Q: The target is a tetratricopeptide repeat protein from Actinomycetes.

Target sequence: MAERRTDPARFHSARAETTGNTLMTTPSTDPDPTMEAIGRAVAEGHAGDTAAARRELLALWSAIGPTGDPLHRCSLAHYLADLYEDPAQALAWDIRALDAADALTDHRVQEHHATLQIAAFYPSLHLNLADDYRRLGSFTAATHHLTAARTHAPTLPNDAYGTMLRTALDQIAEAIAHQDTTKRPTSPGPTT

Starting minibinder: NWELLSDLLFLALALKVSIEENSKSKSSIEKGKKKALKMFEEFGKKFGLSEEEREAIREVIER

The predicted pose of the binder on its target:
Amino acid sequence: MAERRTDPARFHSARAETTGNTLMTTPSTDPDPTMEAIGRAVAEGHAGDTAAARRELLALWSAIGPTGDPLHRCSLAHYLADLYEDPAQALAWDIRALDAADALTDHRVQEHHATLQIAAFYPSLHLNLADDYRRLGSFTAATHHLTAARTHAPTLPNDAYGTMLRTALDQIAEAIAHQDTTKRPTSPGPTT
Amino acid sequence: NWELLSDLLFLALALKVSIEENSKSKSSIEKGKKKALKMFEEFGKKFGLSEEEREAIREVIER
């Protein structure tokens, strides 16, 4: 009878592959592979490979689609805006980021995720829009978003991050008041 | 480096929110946060962030 074959080595090899199959042994507990991919693309952009980062973020945006997770869409759009020198293109992406944050807020209310810190996204999102509109000479729109960012600013913690963001808001407010359309770093500092 | 710090703080907040939303247990949340902290420390050192800047990122994740 030649049909029966007991190859313990082959059987054990198939079992040994189980850990690789689950990826549990390598990344152990990665609950969000998409956010990890976004982080990798952001790192590529800051390493100086802006074109590669833009391509990867655009591919992720397309793959996730309009019904994708609003948190992923907000993050993608937010970083894509930073990869464009043209303020009109940056504006289009920052609008998408704010729209995704609003969708995320609606989902959180419906699912009782109000304990999440969604409000903490809004100062940065509105600051970016204010800066984009300022660079385009749209000062009424820039002032609207500056006001919105300031309305959300009290939700920022009293730490280094909150201080840096409040300083950036003051710097953008000054630029708007002077109708300054020049590209400016949003860094807090004495060089302005 | 404000743009870099601002991008990393936003990403850290988004990743923390994702970890807390998608993890089934406190153990999984802690492992996810530990991985996120390691990733951002690597970014911070690679890109020359100061200790103060790296601490700001850690605070976002740990809070």

A: Every structure and outcome here is computed, and none rests on a binding measurement.

Q: The first trial makes L4Y and I19M, both in the binder's first helix. What happens?

A: Predicted affinity is lower, so the starting design remains the incumbent. Tyr4 keeps leucine's contact with target His46 and adds a backbone hydrogen bond, but Met19 only grazes target Pro31, where isoleucine rested. That looser fit may be the cost, though neither change is tested alone.

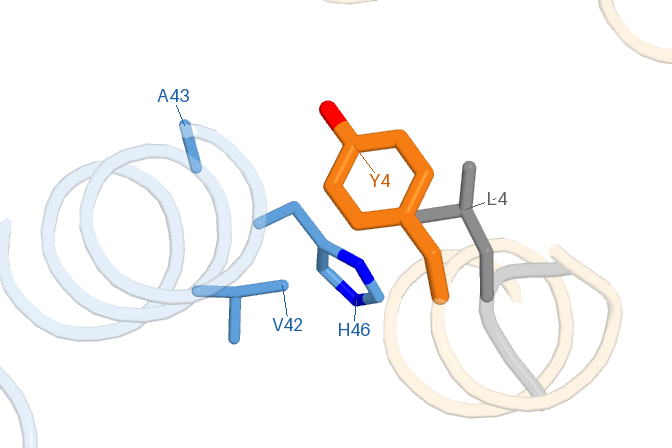
L4Y near target Val42, Ala43 and His46, with the old side chain gray, the new one orange and target residues blue. These views use one predicted model apiece and draw its polar contacts as dashes; the text counts only contacts that most of the models share.

Q: What about E20D with F43Y, in the first and second helices?

A: Predicted affinity is essentially unchanged, and neither is kept. Asp20 gains a hydrogen bond to target Gln117, while Tyr43 holds target Ala43 but loses Gly39. Binder Ile19 also leaves target Pro31, so gains and losses may cancel.

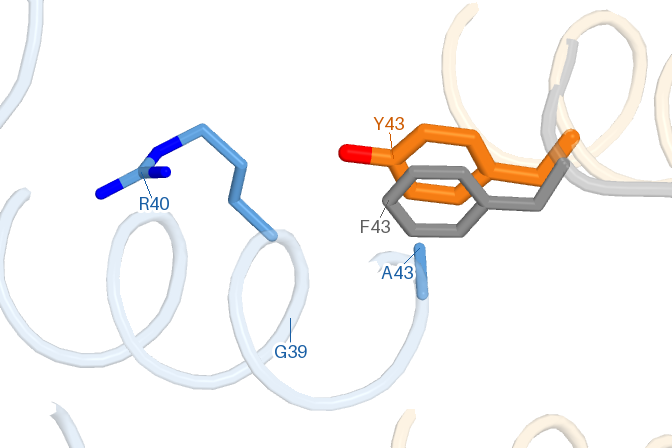
F43Y beside target Gly39, Arg40 and Ala43.

Q: And E3N in the first helix, with S23A in the following loop?

A: The incumbent stays, with predicted affinity about level. Asn3, like the glutamate, merely brushes target His46 and Thr186, and Ala23 loses only serine's faint touch on target Pro31.

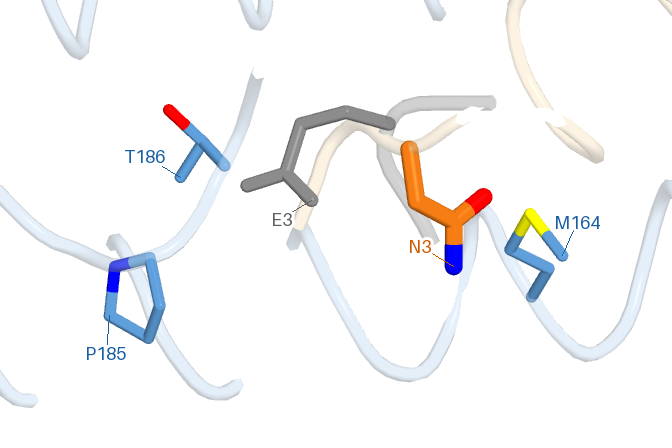
E3N with target Met164, Pro185 and Thr186.

Q: How do K31R and K35A fare in the second helix?

A: They leave predicted affinity much the same and are dropped. Arg31 loses lysine's contact with target Thr29, and Ala35 cannot keep the salt bridge to target Asp30. These links to a target loop seem dispensable.

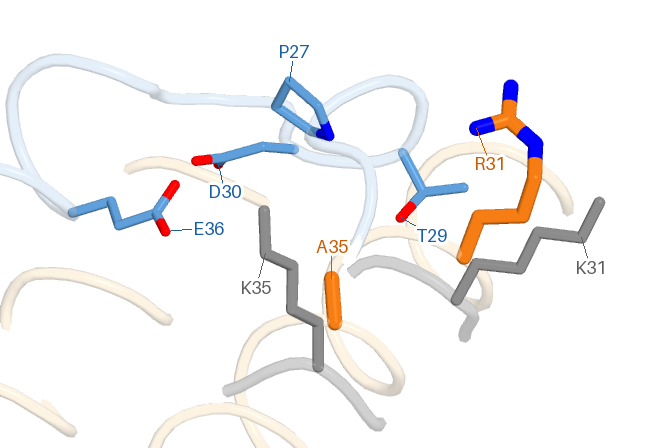
K31R and K35A near target Pro27, Thr29, Asp30 and Glu36.

Q: What does W2Y do at the start of the first helix?

A: Predicted affinity is higher, making this the incumbent. Tryptophan lay against target Met164, Thr186, Ser187 and Pro188 and hydrogen-bonded to the Thr186 backbone. Tyrosine loses that bond but keeps Met164 and Thr186 and reaches Thr191, while binder Ala14 gains target Met35. Perhaps the smaller ring lets the helix settle better.

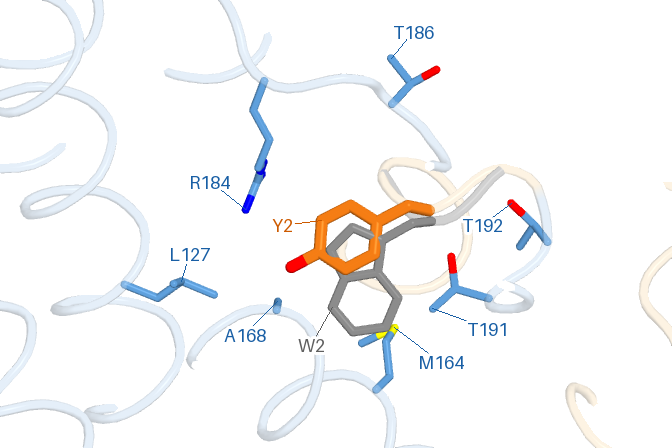
W2Y among target Met164, Ala168, Thr186 and Thr191.

Q: What follows from I19T and E21Y, near that helix's other end?

A: The pair gives lower predicted affinity and is discarded. Thr19 loses target Pro31. Tyr21 lies against target Arg108 and His113 but gives up glutamate's salt bridge to Arg108. Either loss could be responsible.

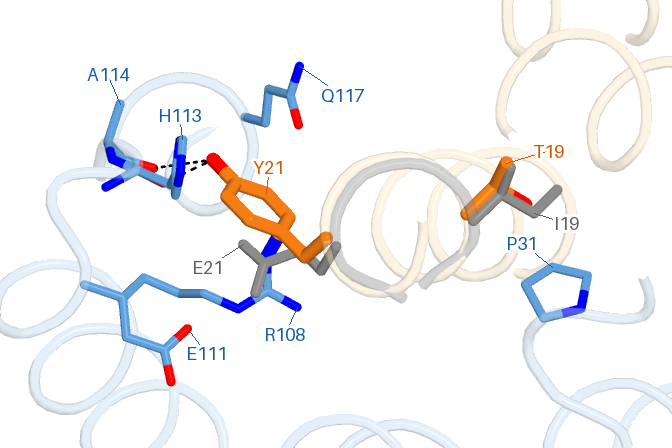
E21Y and I19T with target Pro31, Arg108, Glu111 and His113.

Q: Next come S6R in the first helix and K46F in the second.

A: Predicted affinity rises, and both join the incumbent. Ser6 touched only target Met164. Arginine is long enough to lie along Met164 and Leu165 while hydrogen-bonding to target Asn128 and to Ser124, including its backbone. Phe46 sets a ring against target Ala47, which lysine hardly reached. Both plausibly fill unused space, and the credit cannot be divided.

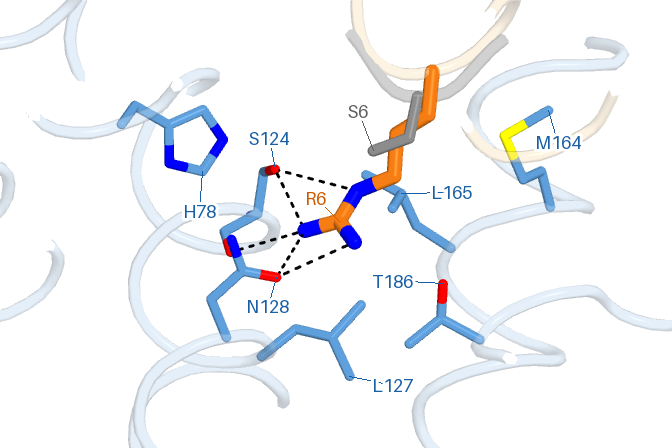
S6R among target Ser124, Asn128, Met164 and Leu165.

Q: What of L11F in the first helix, with E42N in the second?

A: Predicted affinity is far lower, and both are rejected. Binder Phe11 adds target Ile38 to leucine's contacts with Met35 and Gly39, but the backbone hydrogen bonds linking binder positions 7 and 11 to target Tyr79 disappear. The ring may be too bulky here. Neutral Asn42 also forfeits the salt bridge to target Arg40.

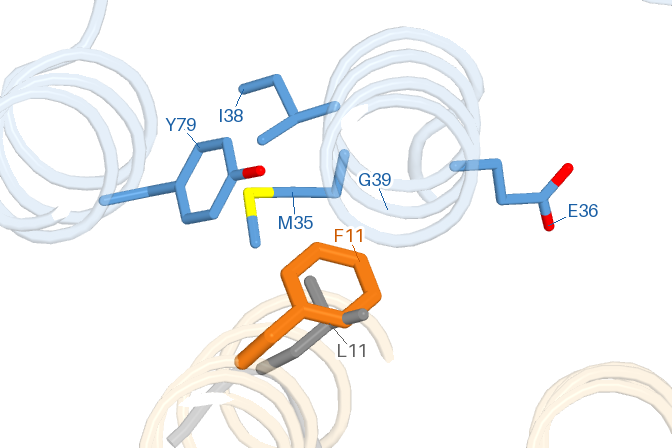
L11F beside target Met35, Ile38, Gly39 and Tyr79.

Q: And A14R, in the middle of the first helix, with E42I?

A: Predicted affinity falls steeply, so the incumbent holds. Ala14 sat against target Met35 and Phe121. Arginine trades Met35 for Leu71 and Ser75, bringing charge into largely nonpolar surroundings. Binder Arg6 swaps its hydrogen bonds for a salt bridge to target Asp82, hinting at a shifted helix. Ile42 also loses target Arg40, so the cause is uncertain.

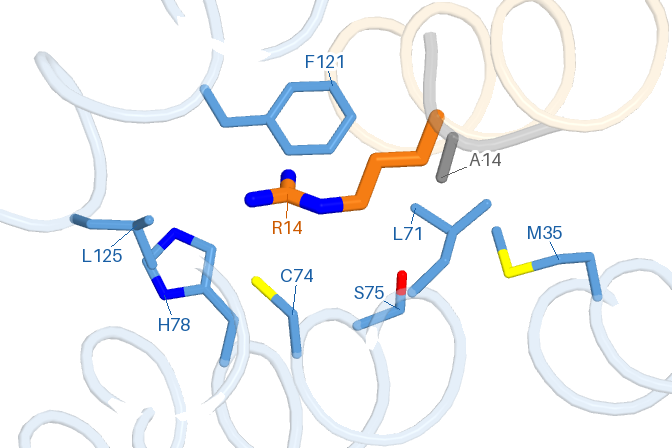
A14R among target Met35, Leu71, Ser75 and Phe121.

Q: How does M39F do alone, in the second helix?

A: It is rejected, with much lower predicted affinity. Methionine lay against target Glu36, whereas phenylalanine meets Gly39. Binder Arg6 again turns to target Asp82, leaving Ser124 and Leu165. A rigid ring may disturb the binder's seating where a flexible chain fits.

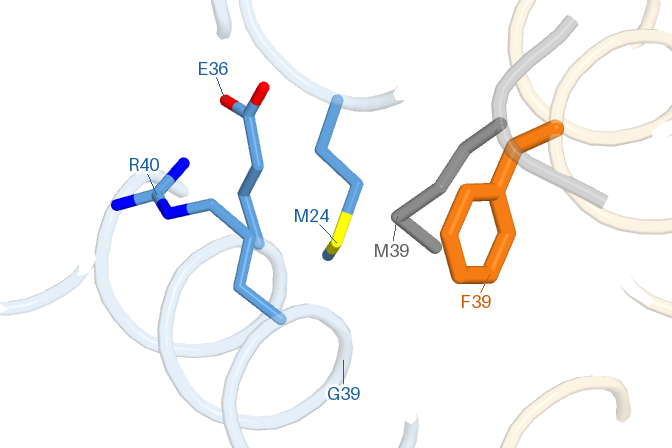
M39F near target Met24, Glu36, Gly39 and Arg40.

Q: Suppose E21R is paired with F46K, which restores the original lysine?

A: There is no clear shift in predicted affinity, and the incumbent stands. Position 21 exchanges its salt bridge to target Arg108 for one to Asp69 and gains contact with Leu71. Lys46 largely lets go of target Ala47. A gain may be offsetting a loss.

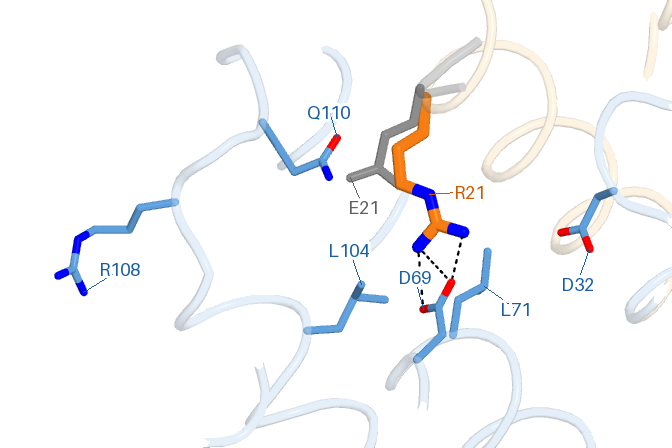
E21R with target Asp69, Leu71 and Arg108.

Q: What about N22S, at the end of the first helix?

A: Predicted affinity drops, so Asn22 stays. Asparagine lightly touched target Pro31 and Asp32, and serine grazes only Pro31. Such faint contacts do not explain the result.

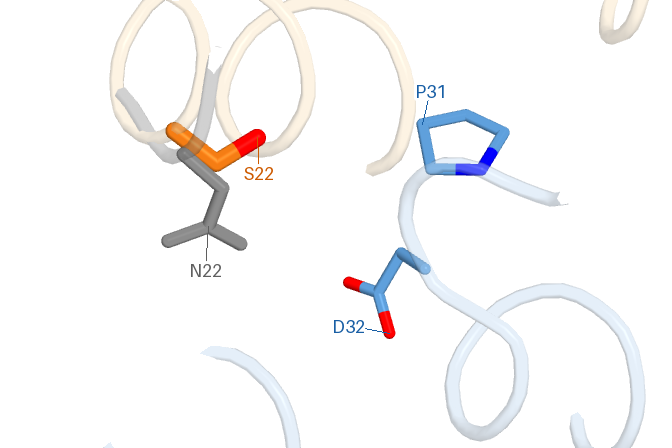
N22S beside target Pro31 and Asp32.

Q: What if E21R comes with K38E, in the second helix?

A: This time predicted affinity is higher, and both are carried forward. Arg21 again leaves target Arg108 for Asp69 and Leu71, suiting its charged tip and nonpolar stem. Binder Glu20 gains a hydrogen bond to target His113, while binder Lys35 loses its salt bridge to target Asp30. Position 38 has no stable target contact before or after. Arg21 is the more visible contributor, but it is never tested alone.

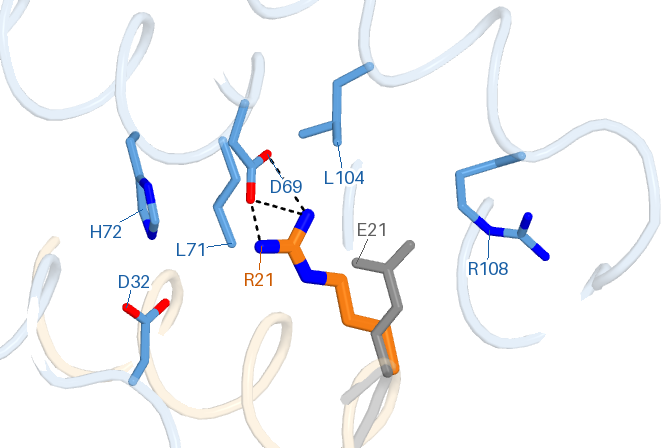
E21R among target Asp32, Asp69, Leu71 and Arg108.

Q: How about A14I and L15W, neighbors in the first helix?

A: With lower predicted affinity, they are set aside. Ile14 adds target Leu71 and Ser75 to alanine's contacts, and Trp15 adds target Glu36 to leucine's Met35. Yet binder Arg6 loses target Leu165 and the Ser124 backbone, and binder Asp7 loses target Val42. The extra bulk may nudge the helix out of place.

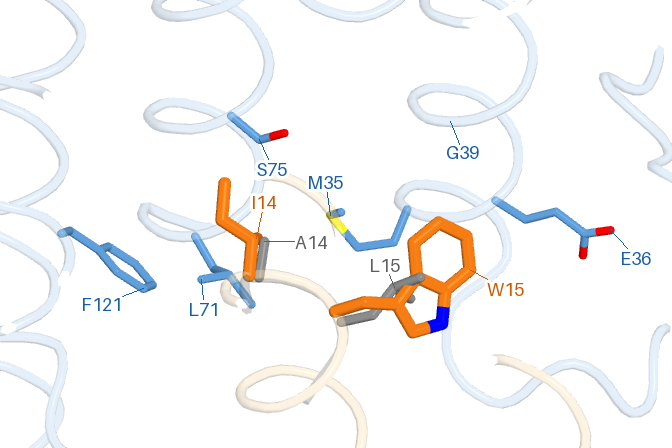
A14I and L15W with target Met35, Glu36, Leu71, Ser75 and Phe121.

Q: What does F43L do in the second helix?

A: Predicted affinity is lower, and phenylalanine stays. Its ring spanned target Phe11, Gly39, Arg40 and Ala43, of which leucine retains only Phe11. Binder Glu42 also loses its salt bridge to target Arg40. Since tyrosine was tolerated earlier, this surface seems to suit a broad aromatic ring.

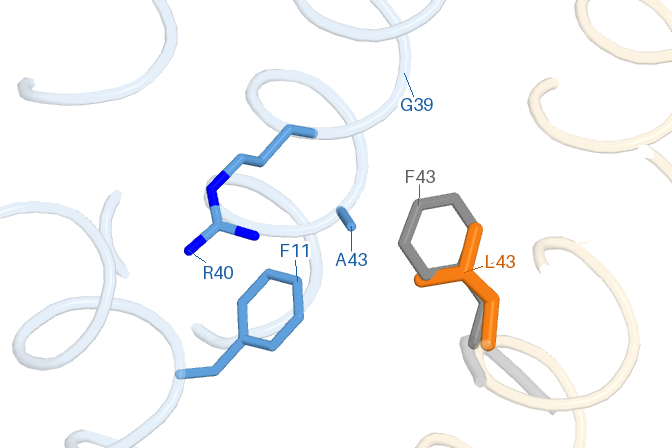
F43L against target Phe11, Gly39, Arg40 and Ala43.

Q: And E52K with E53D, in the third helix?

A: Predicted affinity hardly moves, and neither is adopted. Neither position has a stable target contact in either form. Binder Arg6 nevertheless loses its hydrogen bonds to target Ser124 and Asn128, so their loss alone probably does not explain the earlier declines.

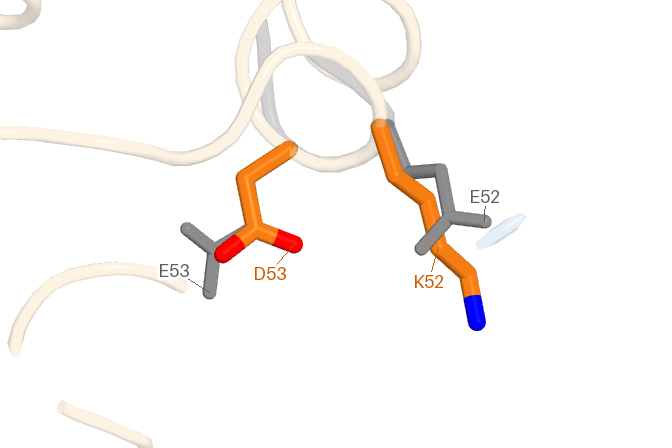
E52K and E53D, with no target residue close enough to draw.

Q: Which design is best overall?

A: The incumbent carrying W2Y, S6R, E21R, K38E and K46F. Its predicted affinity is far higher than the starting design's, and its interface is modelled with confidence.

Final sequence: NYELLRDLLFLALALKVSIERNSKSKSSIEKGKKKALEMFEEFGKFFGLSEEEREAIREVIER

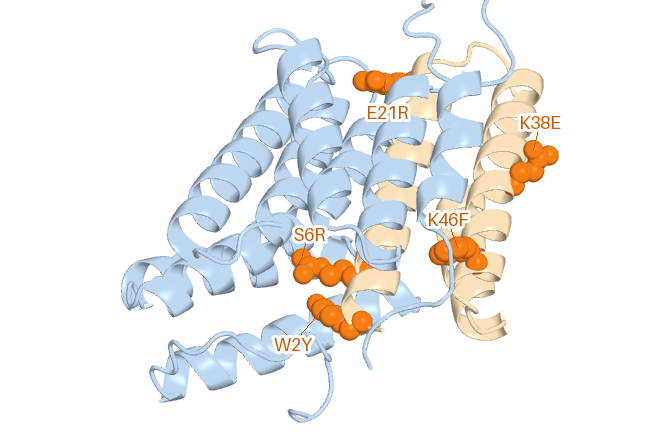
The whole final complex, with the target pale blue, the binder pale orange and side chains that differ from the start as orange spheres.

Q: What does this target want from a binder?

A: The predictions favor a first helix with a nonpolar face: binder Leu9 against target Tyr161, Phe10 against target His78, Tyr79 and Phe121, and Leu13, Ala14 and Val17 around Phe121. Polar anchors flank it, with binder Asp7 hydrogen-bonding to target His46 and binder Ser18 to target Asp32. These roles, Ala14 aside, rest on modelled contacts alone.

At binder position 2, tyrosine is preferred to tryptophan near target Met164. Arginines at 6 and 21, reaching target Ser124 and Asp69 respectively, also appear favorable, though each arrives with another change. In the second helix, the predictions favor flexible methionine at 39 and an aromatic ring at 43, and possibly glutamate at 42 facing target Arg40 and phenylalanine at 46 against target Ala47.

They argue against a ring at binder position 39, leucine at 43 and serine at 22. Less certainly, because the changes come in pairs, they discourage replacing Ile19 or adding bulk at 11, 14 and 15, where extra contacts accompany lower predicted affinity.